The starting design is a nanobody that lies across a helical patch and a neighbouring strand of its target, a zinc ribbon domain-containing protein from Bacillota.

Target sequence: MWCRNCNIETNEEMCPVCGDSTIEDLPIEIYWCNQCNTPIIQMVNQMDKGICPICGKKTKYLSKDLRPVFPEERLLLEILLNKKINEFITSSVWAVNNRYYIDGKSISIPSKMFQMADIDVIRERLEKHKKYNSYEYFDKHIETFTKANRGRLNYLKEESFEFVKKTASKFEEEKLVHRIINNWPN

Starting nanobody: EVQLQASGGGFVQPGGSLRLSCAASGYIESIHAIGWFRQAPGKEREFVSAISWSRSGRTYYADSVKGRFTISRDNSKNTVYLQMNSLRAEDTATYYCAPIAPLYLDDDEEYYRYWGQGTQVTVSS

Modelled complex:
């Protein structure tokens, strides 16, 4: 399911962010190119799916949709993973629903024996370190993605102006924190 | 990045007490919580207790040890303690301390390194 207003994928018939009705998925598939370290958009009916149009190497199917992960959300992921702040500052970070990918590696949810989260630790770390965020590498990864997918992005924009007017994803730190916390296993 | 060293195991009679220590060093500002886990031969590793690194120091216990075990920490020494009272034969296991995170990367080899050798606790007549 797809929320046209928030430009996000969800399993819900109603968007968890804005409350609008969701629609069926877009007619695209997303692949991962390890060599280019970026997602590759392919149309569902495309003949040469699974080959990167930039480097010619094989790609792996990832999802039917995805979104970039902004530096503020990357910081939260580092905190949740017990990693050093900015450990992934140069990484290509993307998400589909509640699944995250860091340089093409997915994030595992801990087994039953590790289902502990203390919101106070998360908030203390987030407040302490949020001023060290930088958009430099994020912007470079968005540029790489855009260049690798320029034809498909232009086609999607031309086919549906409504999809494009929502692509200016509004980042609000409060909404980001609520989104991560609400998707917590417990 | 973070190193954890468990110690304080030993032999004890039923009803006795032991105190385990978990010394943390390295990049400790990444720690969300520290937990104790145990594994008896032929059994799966199970959760025992955890303490959060927040100012409140919230604690967690498995039902099987609640009321008998107490977890605490000494921030001046970056050490977590597990006070085990009223020990029973079924508490016999190798005890491990490990960092707890809400999320883990697939194939994160550093996570597995923290489990170390553990410390043996044997409760026998």
């Amino acid at each position: 399911m797809w929320c046209r207003n928030c430009n996000i994928e969800t399993n819900e018939e109603m968007c968890p962010v804005c409350g609008d009705s969701t629609i069926e998925d877009l007619p695209i598939e997303i692949y991962w190119c390890n060599q280019c370290n970026t997602p590759i958009i392919q149309m569902v009916n495309q003949m040469d799916k699974g080959i990167c149009p930039i480097c010619g190497k094989k790609t792996k199917y990832l999802s039917k949709d995805l979104r970039p992960v902004f530096p503020e959300e990357r910081l939260l992921l580092e905190i949740l993973l017990n990693k050093k702040i900015n450990e992934f500052i140069t990484s290509s970070v993307w998400a589909v629903n509640n699944r995250y990918y860091i340089d093409g590696k997915s994030i595992s949810i801990p087994s039953k024996m590790f289902q502990m989260a203390d919101i106070d630790v998360i908030r203390e770390r987030l407040e302490k370190h949020k001023k060290y965020n930088s958009y430099e590498y994020f912007d470079k990864h968005i540029e790489t993605f855009t260049k690798a997918n320029r034809g498909r992005l232009n086609y999607l924009k031309e086919e549906s102006f409504e999809f494009v007017k929502k692509t200016a994803s509004k980042f609000e730190e409060e909404k980001l924190v609520h989104r991560i916390i609400n998707n917590w296993p417990n | 990045e973070v190193q954890l060293q468990a110690s304080g195991g030993g032999f004890v009679q039923p009803g006795g007490s032991l105190r385990l220590s978990c010394a943390a060093s390295g990049y400790i500002e990444s720690i969300h919580a520290i937990g104790w886990f145990r594994q008896a031969p032929g059994k799966e590793r199970e959760f025992v207790s955890a303490i959060s690194w927040s100012r409140s120091g919230r604690t967690y216990y498995a039902d099987s040890v609640k009321g008998r075990f107490t977890i605490s920490r000494d921030n001046s020494k970056n050490t977590v303690y597990l006070q085990m009272n009223s020990l029973r034969a079924e508490d016999t296991a190798t005890y491990y301390c490990a960092p707890i995170a809400p999320l883990y990367l697939d194939d994160d080899e550093e996570y597995y390194r923290y489990w170390g050798q553990g410390t043996q606790v044997t409760v026998s007549s």

Numbering runs sequentially along each chain and follows no antibody scheme. All structures and binding effects here are computed, not measured, and may be mistaken.

CDR3 drapes residues 100 to 103 over the target's L80, L81 and N82, then follows the strand, making backbone hydrogen bonds to target S106 and S108. CDR1 sits between target N82 and the helix carrying V121 and R125. CDR2 faces the target's acidic D118 and E124, while framework aromatics cover its M113, F114 and M116. Each variant is built on the best design so far, the incumbent, and compared with it.

The first variant is P99->G/P102->E. In CDR3, P99 only grazes target N82, whereas P102 rests on target L80 and A117. The predicted effect is strongly negative, and no reliable bound structure emerges. A carboxylate is probably costly on that nonpolar patch, and losing both prolines may also loosen the loop.

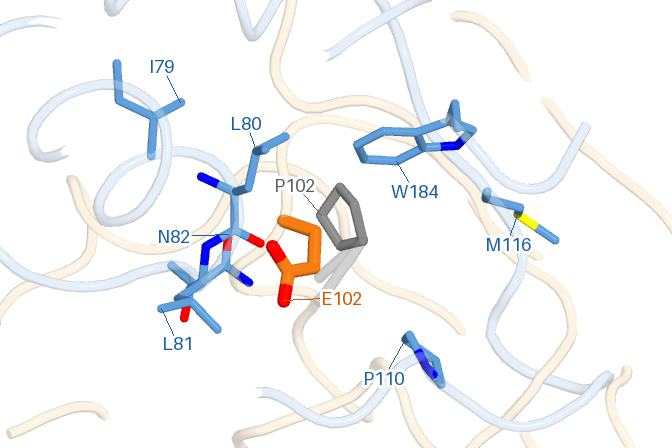
P102->E is overlaid on the incumbent's pose near target L80, L81 and M116, with the old side chain gray, the new one orange and target residues blue. Only one of the repeated predictions is pictured each time, with dashes for its possible hydrogen bonds; a bond that most other predictions lack is treated as absent in the text.

L103->I/L105->I alters two CDR3 leucines: L103 lies against target L80, L81, I107 and I109, and L105 against target L81, F88 and I102. Predicted binding is greatly reduced, and the nanobody cannot be placed with confidence. Since hydrophobicity hardly changes, shape is the likely issue, with isoleucine branching closer to the backbone.

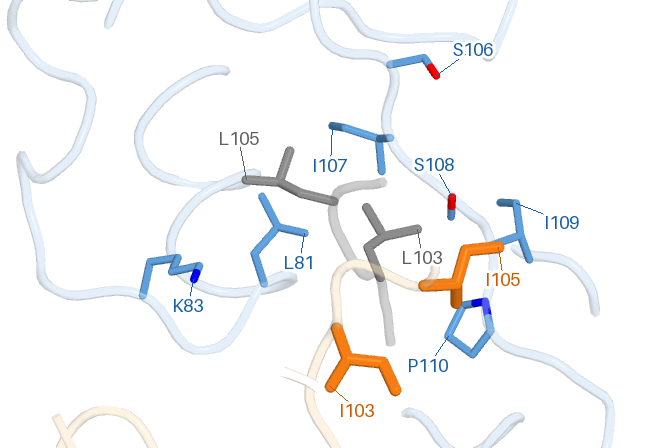
L103->I/L105->I is superimposed on the incumbent's pose beside target L81, I107 and I109.

Y27->H/D107->I replaces a CDR1 tyrosine that leans on target K84 and a CDR3 aspartate just within reach of target K105. This variant is expected to be a much weaker binder. Its placement is uncertain, and such modest original contacts do not readily explain so large a loss.

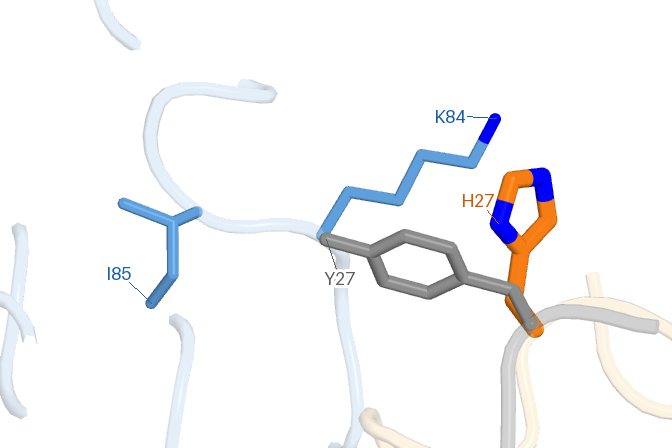
Y27->H is laid onto the incumbent's pose next to target K84 and I85.

In H32->L/L105->G, the CDR1 histidine being replaced nestles among target A117, D118, V121 and I122 and hydrogen bonds to that aspartate's backbone. L105 covers the patch around target F88. The modelled interaction gets far weaker, with no dependable pose. Leucine cannot make the histidine's side-chain hydrogen bond and glycine offers no nonpolar cover, so either could contribute.

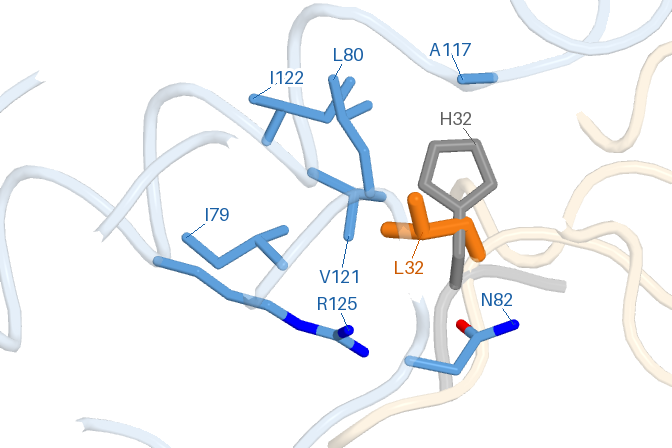
H32->L is shown among target N82, A117, V121 and I122.

Next comes I100->Y/P102->W. I100 touches target M116 and bonds through its backbone to target N82, while P102 sits on target L80 and A117. By the model, the variant is far less likely to bind. No convincing complex forms, perhaps because this closely fitted stretch of CDR3 lacks room for large rings.

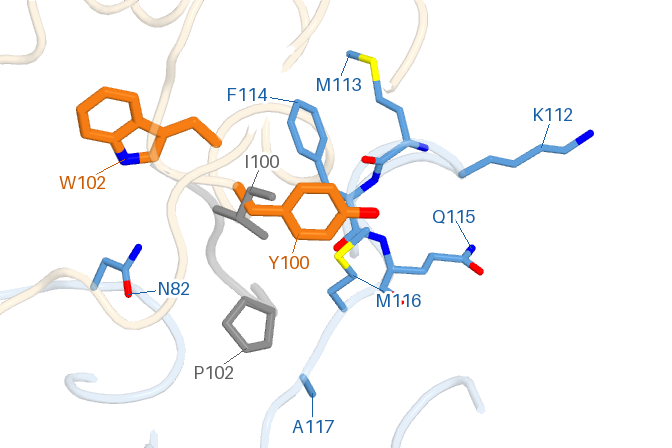
I100->Y/P102->W is overlaid on the incumbent's pose near target N82, M116 and A117.

I31->L/P102->D changes that same proline along with I31 in CDR1, whose backbone hydrogen bonds to target R125. Predicted binding is sharply reduced, leaving the pose unresolved. As with glutamate, I suspect the cost of putting charge against target L80 and A117, though the CDR1 change may share the blame.

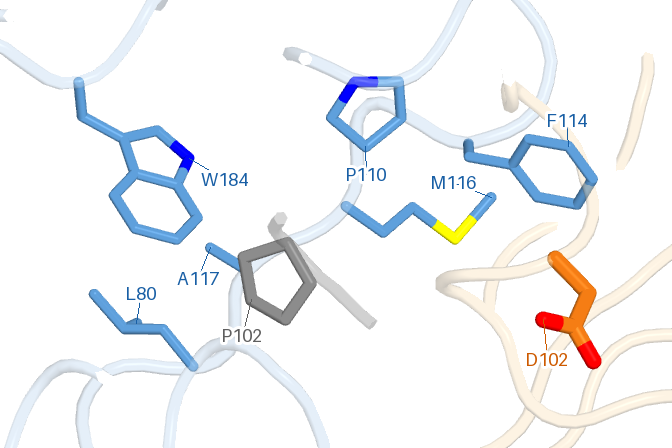
P102->D is placed on the incumbent's pose beside target L80, F114 and A117.

I31->S/S54->D again replaces the residue bonded to target R125, now together with a CDR2 serine that hydrogen bonds to target D118. The predicted effect is large and negative. There is no trustworthy structure to inspect, but an aspartate would plausibly be repelled by the target's D118, D120 and E124.

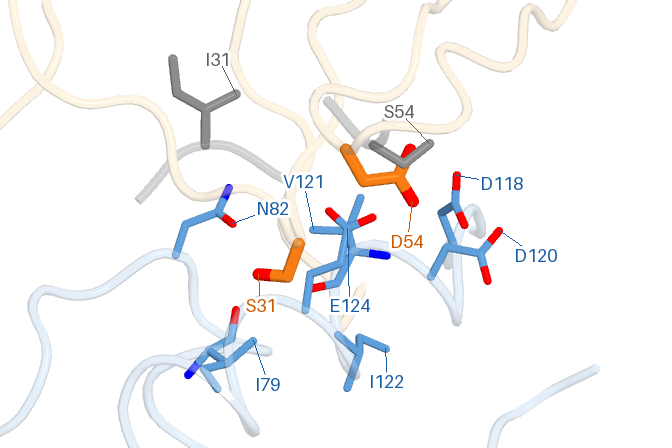
I31->S/S54->D is superimposed on the incumbent's pose near target N82, D118, D120 and E124.

A101->G/Y104->F trims a methyl and a hydroxyl from CDR3. A101 contacts target L81 and N82; Y104 lies on target P110 and pairs its backbone with that of target S108. The variant is expected to be a weaker binder, and its pose is in doubt. Glycine may cost both packing and rigidity, although the hydroxyl's role cannot be separated out.

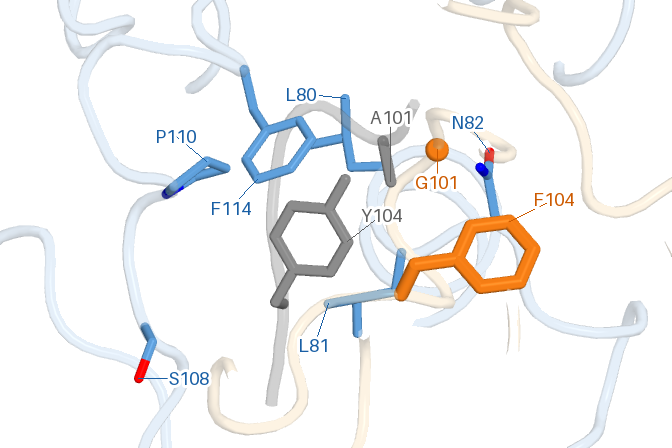
A101->G/Y104->F is laid onto the incumbent's pose with target L81, N82, S108 and P110.

With R55->G/A101->K, the residues replaced are a CDR2 arginine, salt bridged to target E124, and the alanine against target L81 and N82. The modelled interaction gets much weaker, and no clear binding mode is found. Glycine cannot keep the bridge, and lysine is probably hard to fit where a methyl sits.

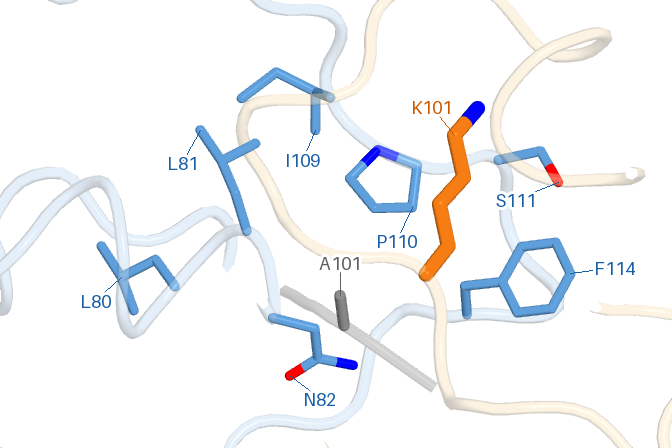
A101->K is overlaid on the incumbent's pose among target L80, L81 and N82.

S30->I/L103->A spans two loops. In CDR1, S30 touches target N82 and hydrogen bonds to its backbone; in CDR3, L103 reaches from target L80 and L81 to I107 and I109. Predicted binding is improved, and this variant becomes the incumbent. I30 gives up the serine's bond but spreads over target N82, K83 and K84, still holding target R125 through its backbone, though binder E29 lets go of that arginine. A103 keeps its contacts with target L80 and L81, including the backbone bond to L80. Broader CDR1 packing or an easier fit for CDR3 could account for the gain.

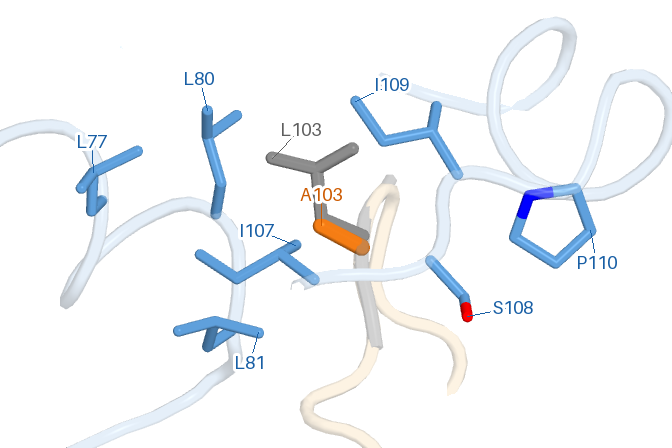
L103->A is shown with target L80, L81, I107 and I109.

H32->N/R55->H is made on this new background, where H32 contacts target I79, L80, V121 and I122 and hydrogen bonds to the I79 backbone. R55 still pairs with target E124. Predicted binding is essentially unchanged, so the incumbent stays. N32 touches only target N82, keeping the backbone bond there, and H55 finds no lasting partner. Apparently neither original side chain is indispensable here.

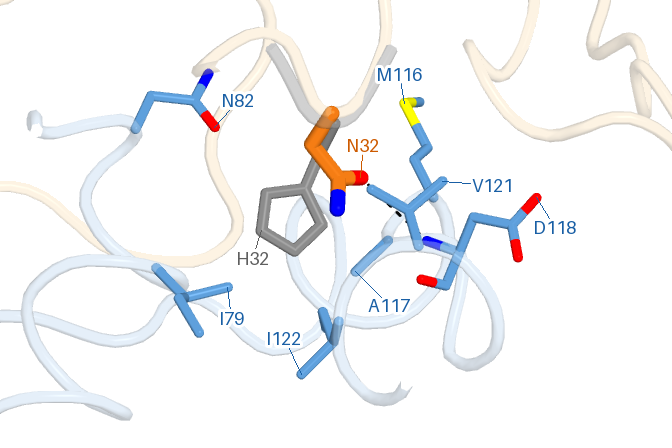
H32->N is shown among target I79, N82, V121 and I122.

W53->M/S56->R changes two CDR2 residues that merely brush the target, W53 at its V121 and S56 at its D118. The predicted effect is positive, and both changes pass into the new incumbent. M53 remains marginal, but R56 forms a salt bridge with target D120. Nearby, R55 adds packing and a backbone hydrogen bond to target E124, and R58 settles against target D118. Better charge complementarity is the likeliest reason, though removing the bulky tryptophan may also help the loop approach.

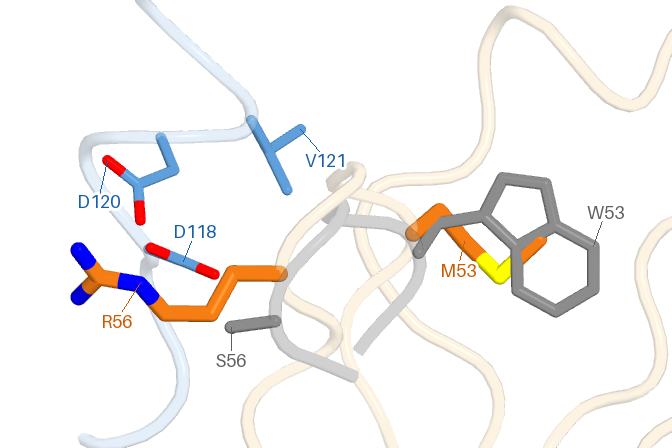
W53->M/S56->R is shown facing target D118, D120 and V121.

R55->H/P102->F replaces the arginine now closely engaged with target E124 and the proline on target L80 and A117. The model makes this variant much less likely to bind. H55 has no stable contact, while F102 gains a backbone bond to target L80 and extends to target M116 and I122. Binder H32 loses target A117 and trades its bond to the target's D118 backbone for one to I79. The ring may be crowding CDR1, a suspicion supported by the earlier tolerance of R55->H, albeit in another background.

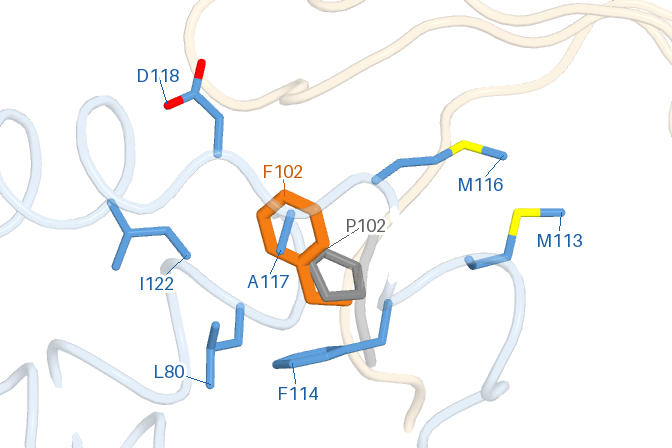
P102->F is shown among target L80, M116, A117 and I122.

I100->L/Y104->F alters the CDR3 residues lying on target M116 and P110, respectively. Predicted binding is reduced by a wide margin, and the complex is no longer well defined. Isoleucine's branching or tyrosine's hydroxyl may help shape the loop, but the contacts do not settle the matter.

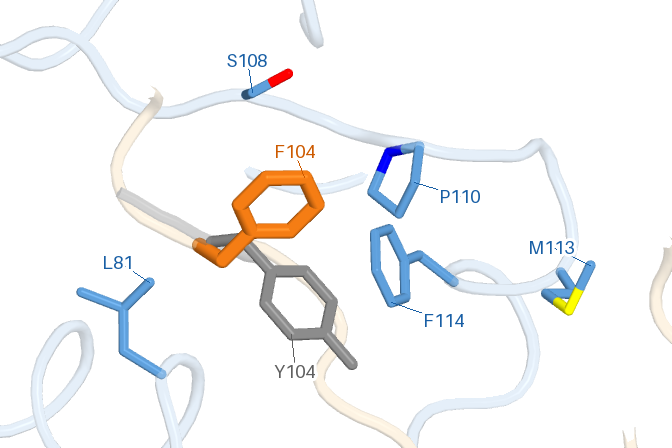
Y104->F is shown near target S108, P110 and M113.

In S54->T/D107->G, the original serine hydrogen bonds to target D118 and touches target D120 and V121, while D107 now makes a salt bridge with target K105. The modelled interaction gets weaker. T54 retains only target V121, G107 makes no persistent contact, and neighbouring CDR2 contacts loosen. The lost polar interactions seem to outweigh gains elsewhere, including a bridge from binder E1 to target K84.

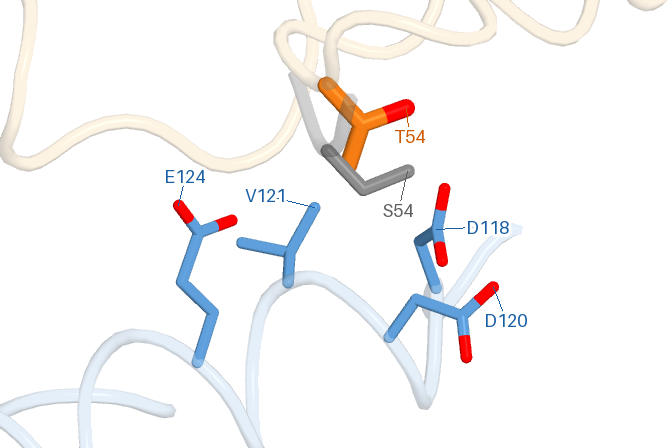
S54->T is shown beside target D118, D120 and V121.

R58->K/L105->Q changes a CDR2 arginine that bridges to target D118 and D120, and the leucine seated on target F88 and I102. The predicted effect is negative. K58 still touches target D118 but forms neither bridge, and Q105 only skims the hydrophobic patch. Lysine probably cannot span the acids as a guanidinium does, and a polar amide is a poor match for that patch.

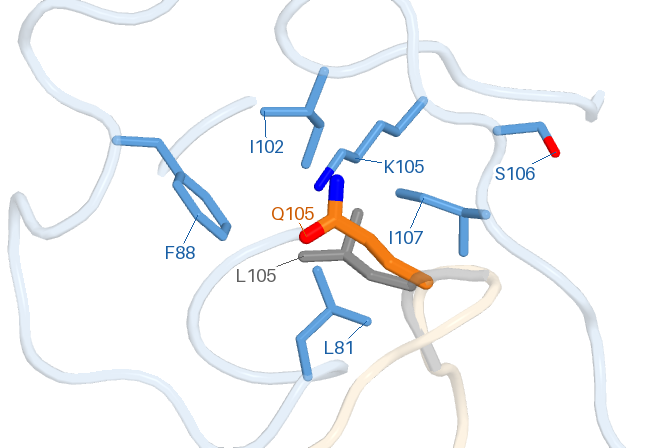
L105->Q is shown with target L81, F88 and I102.

I30->A/P102->V replaces the isoleucine lying along target N82, K83, K84 and R125, and the proline on target L80 and A117. Predicted binding is about the same, and the incumbent is kept. A30 still contacts target N82 and K83, and binder E29 regains its bond to target R125. V102 preserves the proline's contacts and adds a backbone bond to target L80. A compact nonpolar residue seems to suffice at 102, although the two changes could be offsetting each other.

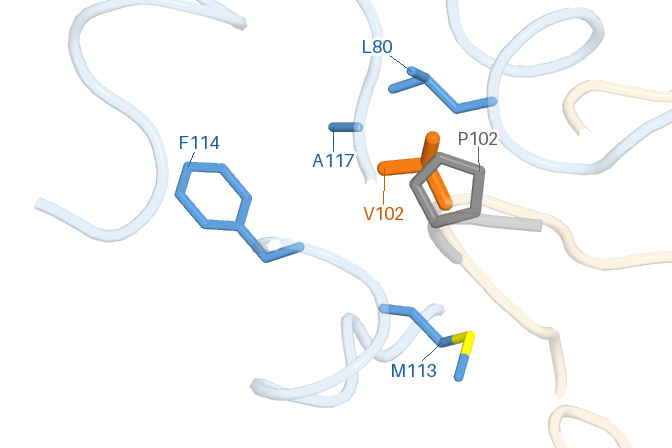
P102->V is shown near target L80, F114 and A117.

Y104->F/L105->Q changes adjacent CDR3 residues, one on target P110 and the other on target F88 and I102. This is expected to be a far weaker binder. F104 keeps the tyrosine's contacts, but Q105 again barely engages, and binder D108 loses its salt bridge with target K83. Lost leucine packing is the most visible explanation. Still, the drop exceeds that of R58->K/L105->Q, hinting that the hydroxyl matters in a way its contacts do not reveal.

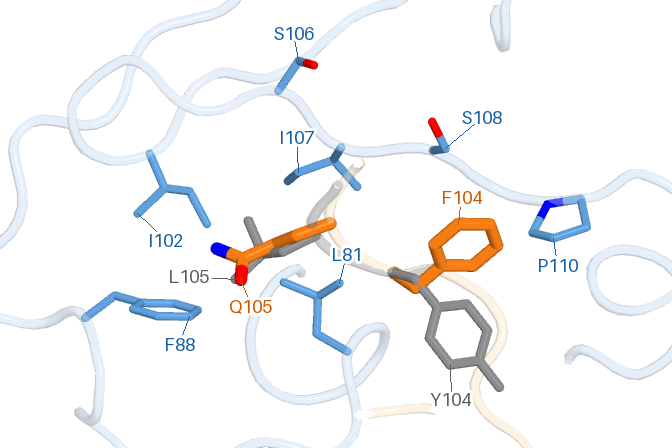
Y104->F/L105->Q is shown with target F88, I102, S108 and P110.

The best design overall carries S30->I/W53->M/S56->R/L103->A. It is expected to be a much stronger binder than the starting nanobody, and its interface is predicted with moderate confidence.

Its sequence: EVQLQASGGGFVQPGGSLRLSCAASGYIEIIHAIGWFRQAPGKEREFVSAISMSRRGRTYYADSVKGRFTISRDNSKNTVYLQMNSLRAEDTATYYCAPIAPAYLDDDEEYYRYWGQGTQVTVSS

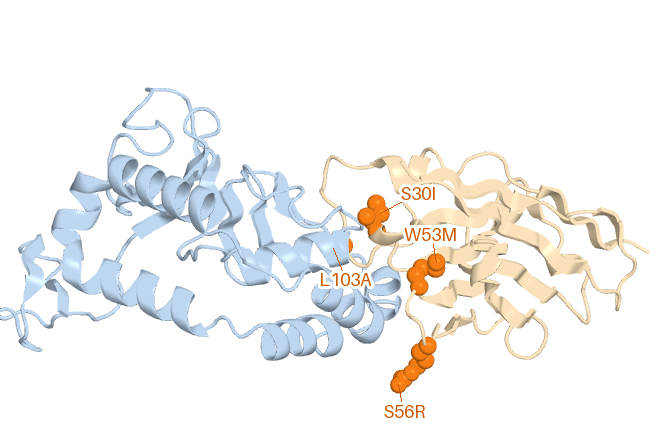
The whole complex has the target in pale blue and the nanobody in pale orange, with the changed side chains I30, M53, R56 and A103 as orange spheres.

Because every change comes paired with another, the preferences at single positions are inferences. In CDR3, the predictions favor a close fit that preserves backbone bonds to target L80, N82, S106 and S108. That means compact nonpolar residues: alanine at 101 and 103, and proline or perhaps valine at 102. Around them, they favor keeping I100 on target M116, Y104 on target P110 and L105 on target F88 and I102, with D107 and D108 meeting the target's K105 and K83.

In CDR2, the predictions favor positive charge against the target's D118, D120 and E124, particularly arginines at 56 and 58, with serines at 52 and 54 as hydrogen bond partners. R55 looks more negotiable. In CDR1, a nonpolar residue at 30 suits the target loop from N82 to K84, and 32 appears to accept histidine or asparagine. The framework's F37, F47 and Y60 cover target M113 and M116, though no variant tests them.

What the predictions disfavor is charge or bulk at binder positions 101 and 102, an acid at 54, and glycine or a polar residue at 105. They also argue against assuming that conservative changes in CDR3 are safe, since every variant that interchanges leucine and isoleucine there, or removes the hydroxyl of Y104, is predicted to bind more weakly.